The target is TsaE, a tRNA threonylcarbamoyladenosine biosynthesis protein from a Planctomycetaceae bacterium: MEHTYLSQSLADTHKLAERFVKSIPEGTTIALLGTLGAGKTAFVQGVGLASGITANSITSPTFVLCNEYVGTQSIYHLDAYRLADSDEFSQLGPEEMYQSKHYVFIEWADRVVDCLPREYITIQINIKSHDSRLFVVSSTDTLEQKVKRWMDSISNE

The starting design was a 66-residue minibinder: LRILGFEPKTPAAREIERQILEFYEEHPDDDDVNELEVEVDGIIHEITFKRIDGKVVIYHQRHRPA

This is the structural model for those sequences.
Amino acid sequence: MEHTYLSQSLADTHKLAERFVKSIPEGTTIALLGTLGAGKTAFVQGVGLASGITANSITSPTFVLCNEYVGTQSIYHLDAYRLADSDEFSQLGPEEMYQSKHYVFIEWADRVVDCLPREYITIQINIKSHDSRLFVVSSTDTLEQKVKRWMDSISNE
Amino acid sequence: LRILGFEPKTPAAREIERQILEFYEEHPDDDDVNELEVEVDGIIHEITFKRIDGKVVIYHQRHRPA
């Protein structure tokens, strides 16, 4: 089932991320999809802020394949953009990350579909205007109730 | 030697770049996986990196409070 949320500012995106932390359990893997500049890193930054991670420590990707942020809720932030294939991704040891208590965010996850875990959330971010982004959220069946709770929390509040 | 783009954006990125470049000045033929620890502004950065085809790749950066 697809859920949508129109964010009209960075503050809206960070509010969506705050509600994500309240609704989505530790250890969940998230596939982040969208063009360069769509807001994938901004969403991860919002999750980091809600997770007790220092505000300016989560930055735009450089040539770092996996960033791990330690907080009250810890995060693995992986970027598959520059990987040649799924074999290169596998060398990072993603299975241990999936089984951890960290959120695992994978940017450009469509490049590594074969390496995704059995259970995960997909967030597609579409640019609608200079300041607005459409979040299209779906998940594997086992996560649907949690995703529905998350998305309901932002729609009516 | 190309690492972390041409203009590091943060004090942490600048210090990490400096220490990686210094590592390869001292170990010009090292192509194995290596690790560094750098503290900047109360955050400890644990860096796992390797040189491949003349380019430095950072596989993992762990950010934790000092």

The site centered on a target strand running from C66 to V70 and the loop leading into it. The binder's third strand lay alongside, with residues 57 to 64 making backbone hydrogen bonds and side-chain contacts. All structures here were modelled, and every effect on binding is a computed judgment of the predicted interface, not a measurement. Each step was compared with the parent, the best design up to that point.

The first step combined K55L, Q61A and R62A. K55 had no steady target contact, Q61 made backbone hydrogen bonds with target C66 and E68, and R62 lay against target V70 and formed a salt bridge with E68. The calculation strongly disfavored the trio and gave no reliable pose. Losing the arginine's charge and reach is a plausible cause, though no swap was tested alone.

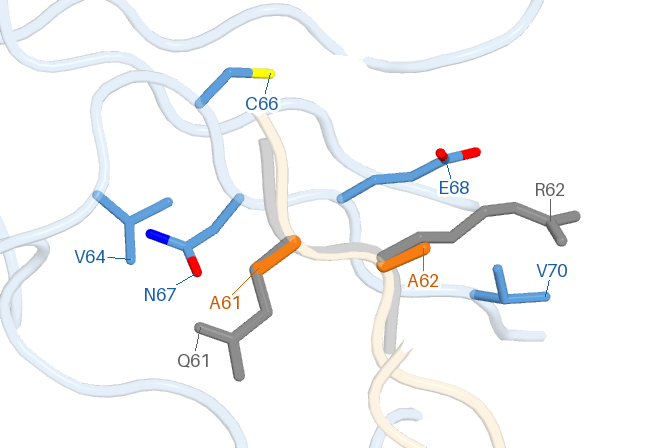
Q61A and R62A near target V64, C66, N67, E68 and V70, with old side chains in gray, new ones in orange and target residues in blue. Dashes in these pictures mark polar contacts in a single prediction; the discussion ignores those that don't recur across predictions.

Step 2 made the single swap Q61I, where glutamine had engaged target C66 and E68 through its backbone. Predicted affinity was higher, and this became the parent. Isoleucine kept the backbone bonds and added packing on target V64, while binder H60 gained target Y76 and binder V57 slipped from target L65. A branched, nonpolar side chain suits a strand and probably made a better neighbor for the valine.

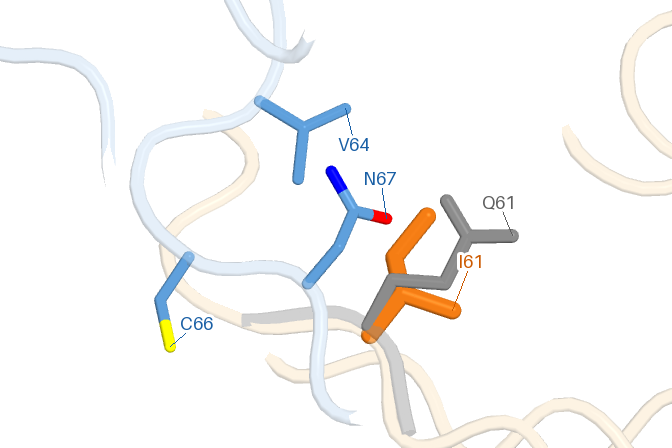
Q61I with target V64, C66 and N67.

Next, H60K replaced a histidine that touched target C66, E68 and Y76 and hydrogen-bonded to E68. It came out behind in the prediction. Lysine formed a salt bridge with E68 but lost Y76, suggesting that a charge pair could not make up for the fit of the ring.

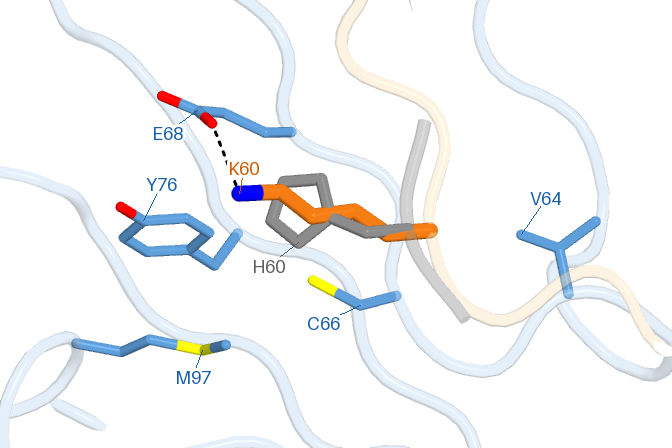
H60K among target V64, C66, E68, Y76 and M97.

Step 4 paired V57F, at a position now without steady contact, with I61D, at the residue resting on target V64. The pair fell far behind in the prediction, with no dependable binding pose. Aspartate favors strands poorly and would put a charge beside a nonpolar patch, but the phenylalanine may share the blame.

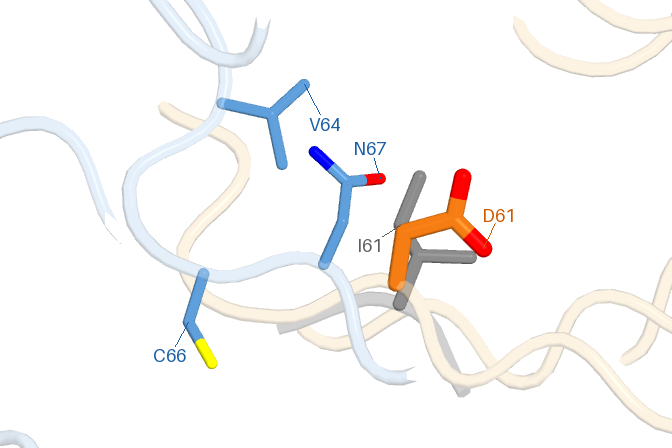
I61D beside target V64, C66 and N67.

L1P and A13E followed, changing a loop residue and a helix residue that both lacked steady target contact. The calculation favored them, and both were carried forward. E13 hydrogen-bonded to target T59, P1 stayed clear of the target, and binder F6 shifted from target V64 to F63. The glutamate's reach may have helped, although the swaps were not separated.

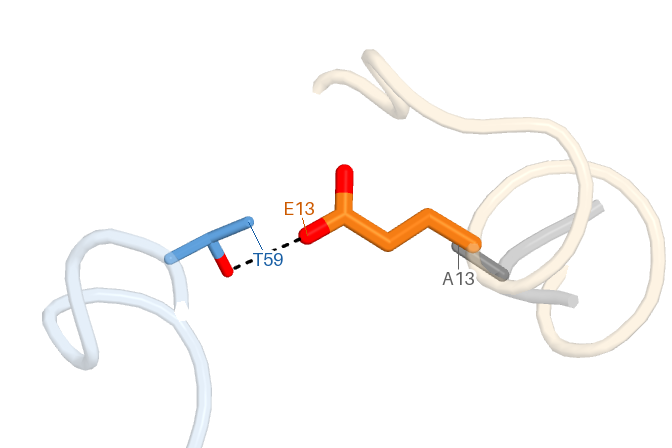
A13E and target T59.

In step 6, I58V shortened a residue that sat against target V64 and shared a backbone hydrogen bond with target L65. Predicted affinity was essentially unchanged, so the parent stayed. Valine preserved both contacts and also met target F63, so the extra carbon of isoleucine seemed dispensable.

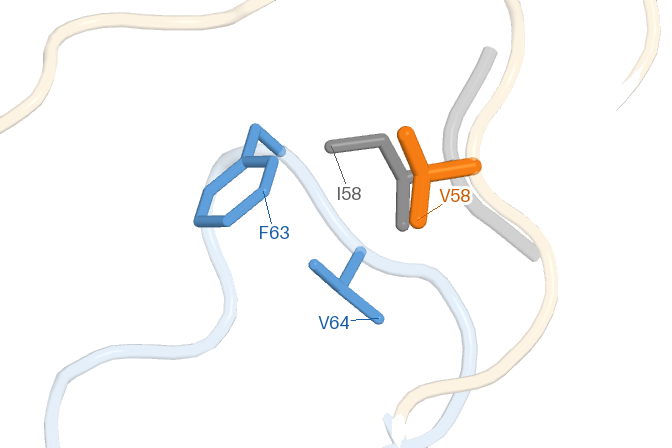
I58V next to target F63 and V64.

Step 7 tried H60M, removing the histidine's contacts with target C66 and Y76 and its hydrogen bond to E68. Predicted affinity was lower. Methionine touched only C66, and binder F6 lost target F63. Together with the lysine result, this suggested that the position benefits from a ring that can both pack and hydrogen-bond.

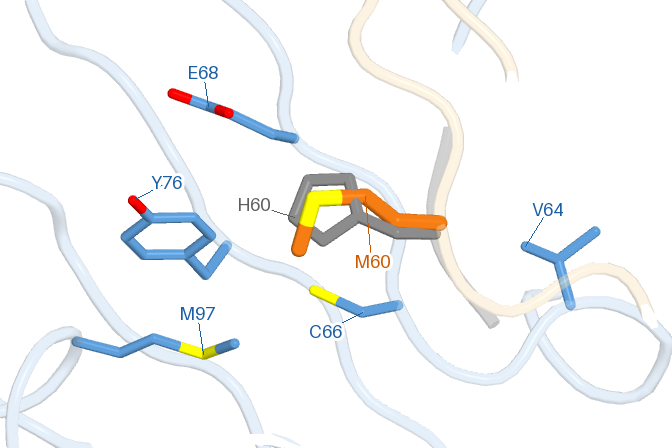
H60M with target V64, C66, E68, Y76 and M97.

I58F then enlarged the residue lying on target V64 and backbone-bonded to L65. The prediction was about level with the parent, which was retained. Phenylalanine kept the same contacts, apparently finding room but little to gain. The bond from binder E13 to target T59 disappeared without evident cost.

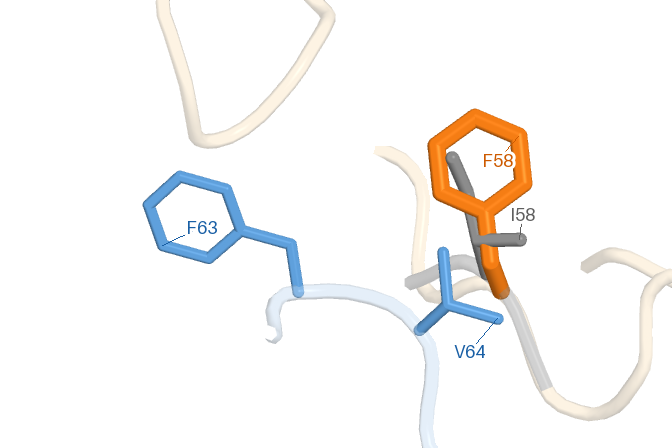
I58F alongside target F63 and V64.

Step 9 brought together I43V, Y59S and R64G. I43 had only grazed target T54, Y59 packed on target L65 and made a backbone bond with C66, and R64 leaned on target V70. Predicted affinity was much lower. V43 had no steady contact, S59 kept the backbone bond but lost L65, and G64 scarcely reached V70. Stripping side-chain packing from the paired strand likely hurt, and glycine may also have loosened it.

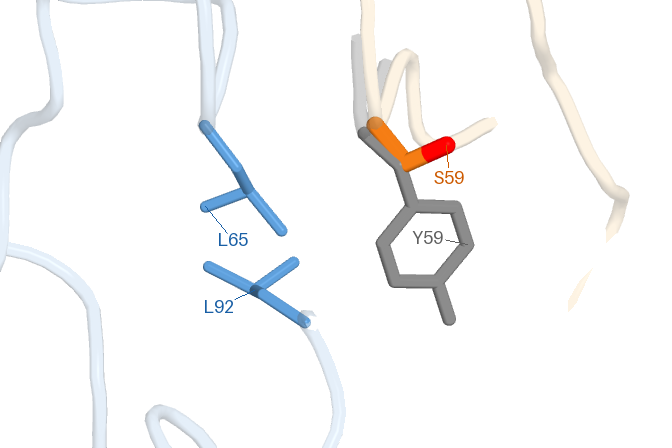
Y59S near target L65 and L92.

In step 10, I61E changed the isoleucine on target V64, and P65I changed a proline that just brushed target V70. This was heavily disfavored by the calculation, which could not place the binder with confidence. As with aspartate, an acid at position 61 may suit the nonpolar surface badly, though it again came with a second swap.

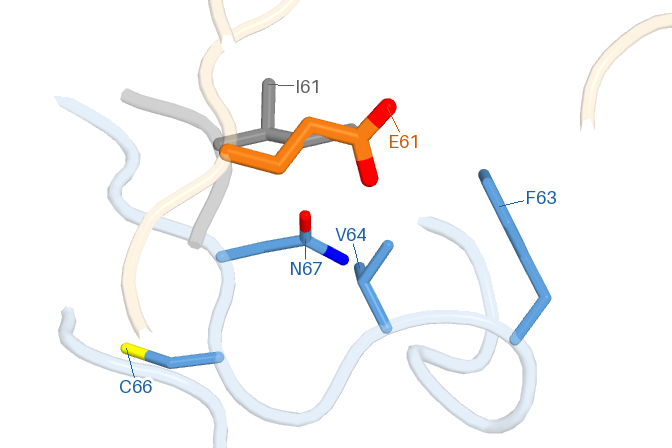
I61E with target F63, V64, C66 and N67.

Step 11 coupled P11K, at a helix position without steady target contact, to I58V, at the residue touching target V64 and L65. The calculation saw no real difference, and neither swap was kept. K11 stayed off the target and V58 preserved the isoleucine's contacts, consistent with the earlier tolerance for valine.

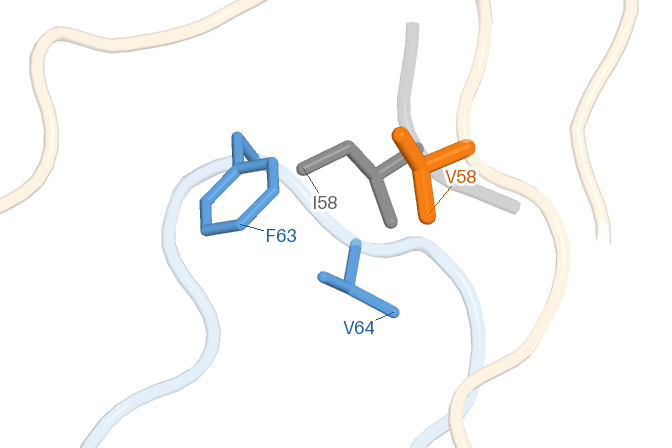
I58V against target F63 and V64.

F6V, V57F and H63Y came next. F6 had rested on target F63, and V57 was in marginal contact with target L65. H63 packed on target N67 and Y69, hydrogen-bonded to N67, and made backbone bonds with target E68 and V70. The design came out far behind in the prediction. V6 touched target F63 and R82, F57 found no steady partner, and Y63 kept the side-chain contacts but lost the backbone bond to V70. Binder R64 also left V70, so the larger ring may have pried up that end of the strand. Binder H60 and E13 lost target Y76 and T59, and new contacts from binder I16 and I58 to target F63 evidently did not compensate.

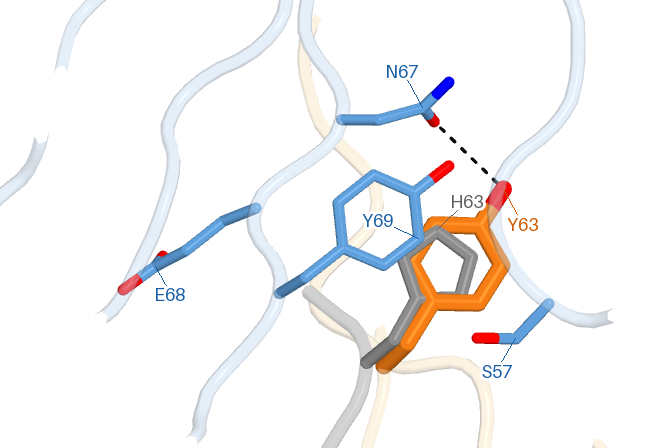
H63Y among target S57, N67, E68 and Y69.

Step 13 made Y59H, at the tyrosine on target L65, and R62I, at the arginine spanning target E68 and V70. Predicted affinity dropped sharply. H59 retained the tyrosine's contacts, whereas I62 touched E68 without a salt bridge and no longer reached V70. Binder H60 also lost target Y76, and binder F6 moved back to target V64. The missing arginine is the likelier cause, though this remains an inference.

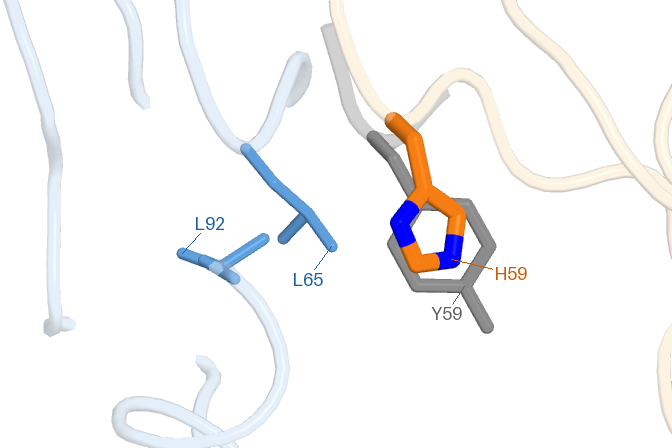
Y59H beside target L65 and L92.

Step 14 introduced G5F, I43W and I58W. G5 had skimmed target F63 and R82, I43 had skimmed target T54, and I58 had packed on target V64 and bonded to the L65 backbone. The calculation strongly disfavored the set. F5 hardly touched F63, W43 settled on target I53, and W58 kept V64 but lost its backbone bond. Binder Y59 lost its bond to target C66 too, suggesting that the added bulk pushed the strands apart.

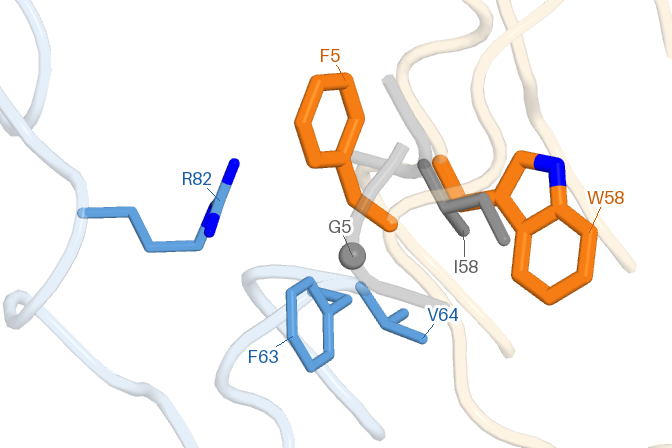
I58W and G5F with target F63, V64 and R82.

H60I and H63N then replaced the histidine contacting target C66, E68 and Y76 and the one contacting target N67 through V70. The result was far behind the parent in the prediction, and no trustworthy pose emerged. Removing both rings probably cost packing and polar contacts together, but their shares cannot be told apart.

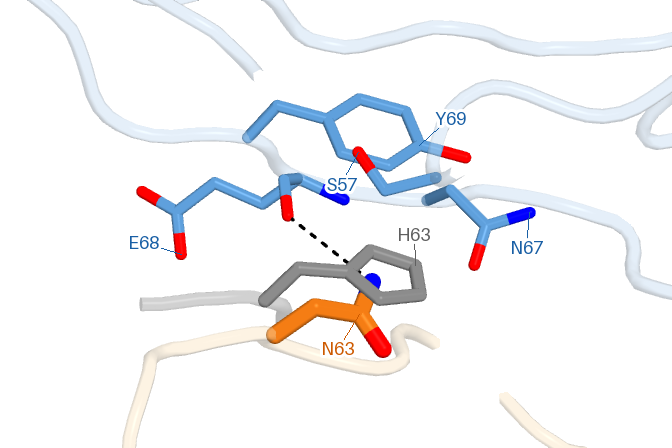
H63N near target S57, N67, E68 and Y69.

In step 16, E13D shortened the glutamate hydrogen-bonded to target T59. Predicted affinity was lower. Aspartate only brushed target T59 and P61. Since the bond had vanished harmlessly with I58F, its loss is an incomplete explanation, and aspartate's weaker preference for helices may have contributed.

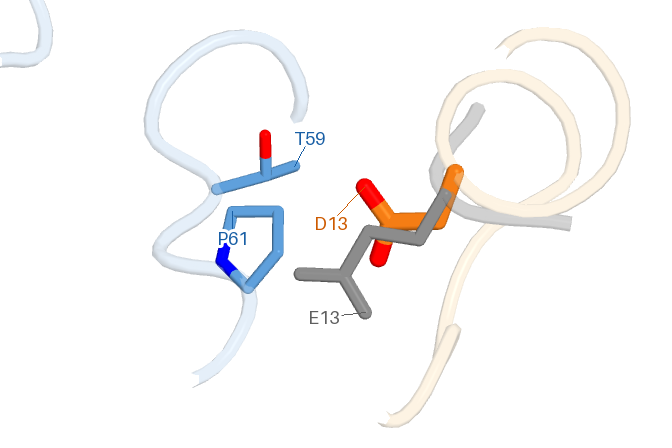
E13D with target T59 and P61.

Step 17 combined F6A, E25D and I58V. F6 had lain on target F63, E25 had no steady contact, and I58 touched target V64 and L65. This design came out ahead in the prediction, and all three swaps were kept. A6 packed on target T62 and made a backbone hydrogen bond with it, while D25 stayed off the target. V58 added target F63 to its contacts, as did binder P8, I16 and E17, and E13 lost target T59. Removing the binder's bulky ring may have let the target's ring nestle against the loop and helix. I58V alone had been neutral, but no swap can be credited individually.

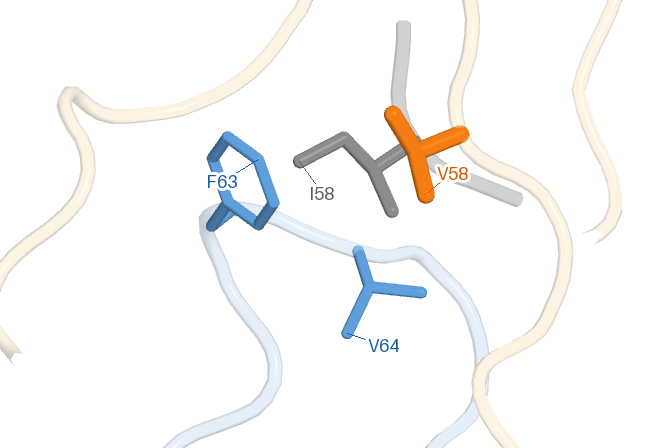
I58V beside target F63 and V64.

That design was the best overall, carrying L1P, F6A, A13E, E25D, I58V and Q61I. Its interface was modelled with confidence, and its predicted affinity was far higher than the start's: PRILGAEPKTPAEREIERQILEFYDEHPDDDDVNELEVEVDGIIHEITFKRIDGKVVVYHIRHRPA

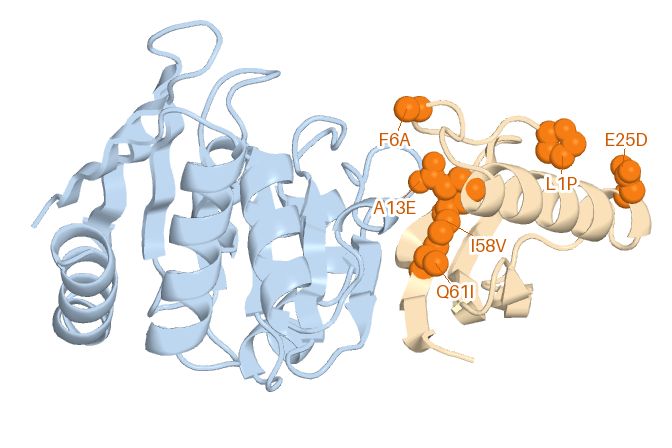
The final complex, with the target in pale blue, the binder in pale orange and side chains that differ from the start as orange spheres.

For this target, the predictions favor a binder strand that keeps its backbone paired from target L65 to V70. Binder position 61 does best with a branched nonpolar side chain against target V64, and position 58 accepts valine, isoleucine or phenylalanine. Histidine suits position 60, between target E68 and Y76. On the evidence of combined swaps, it also seems best to keep Y59 on target L65 and L92, R62 paired with target E68, H63 on target N67 and Y69, and R64 on target V70. The best model also surrounds target F63 with binder I3, P8, E13, I16, E17, V58 and I61, with a small residue at position 6 meeting target T62. The calculations disfavor lysine or methionine at 60 and aspartate at 13 and, less certainly, acids at 61, tryptophan at 58, and stripping side chains from the paired strand.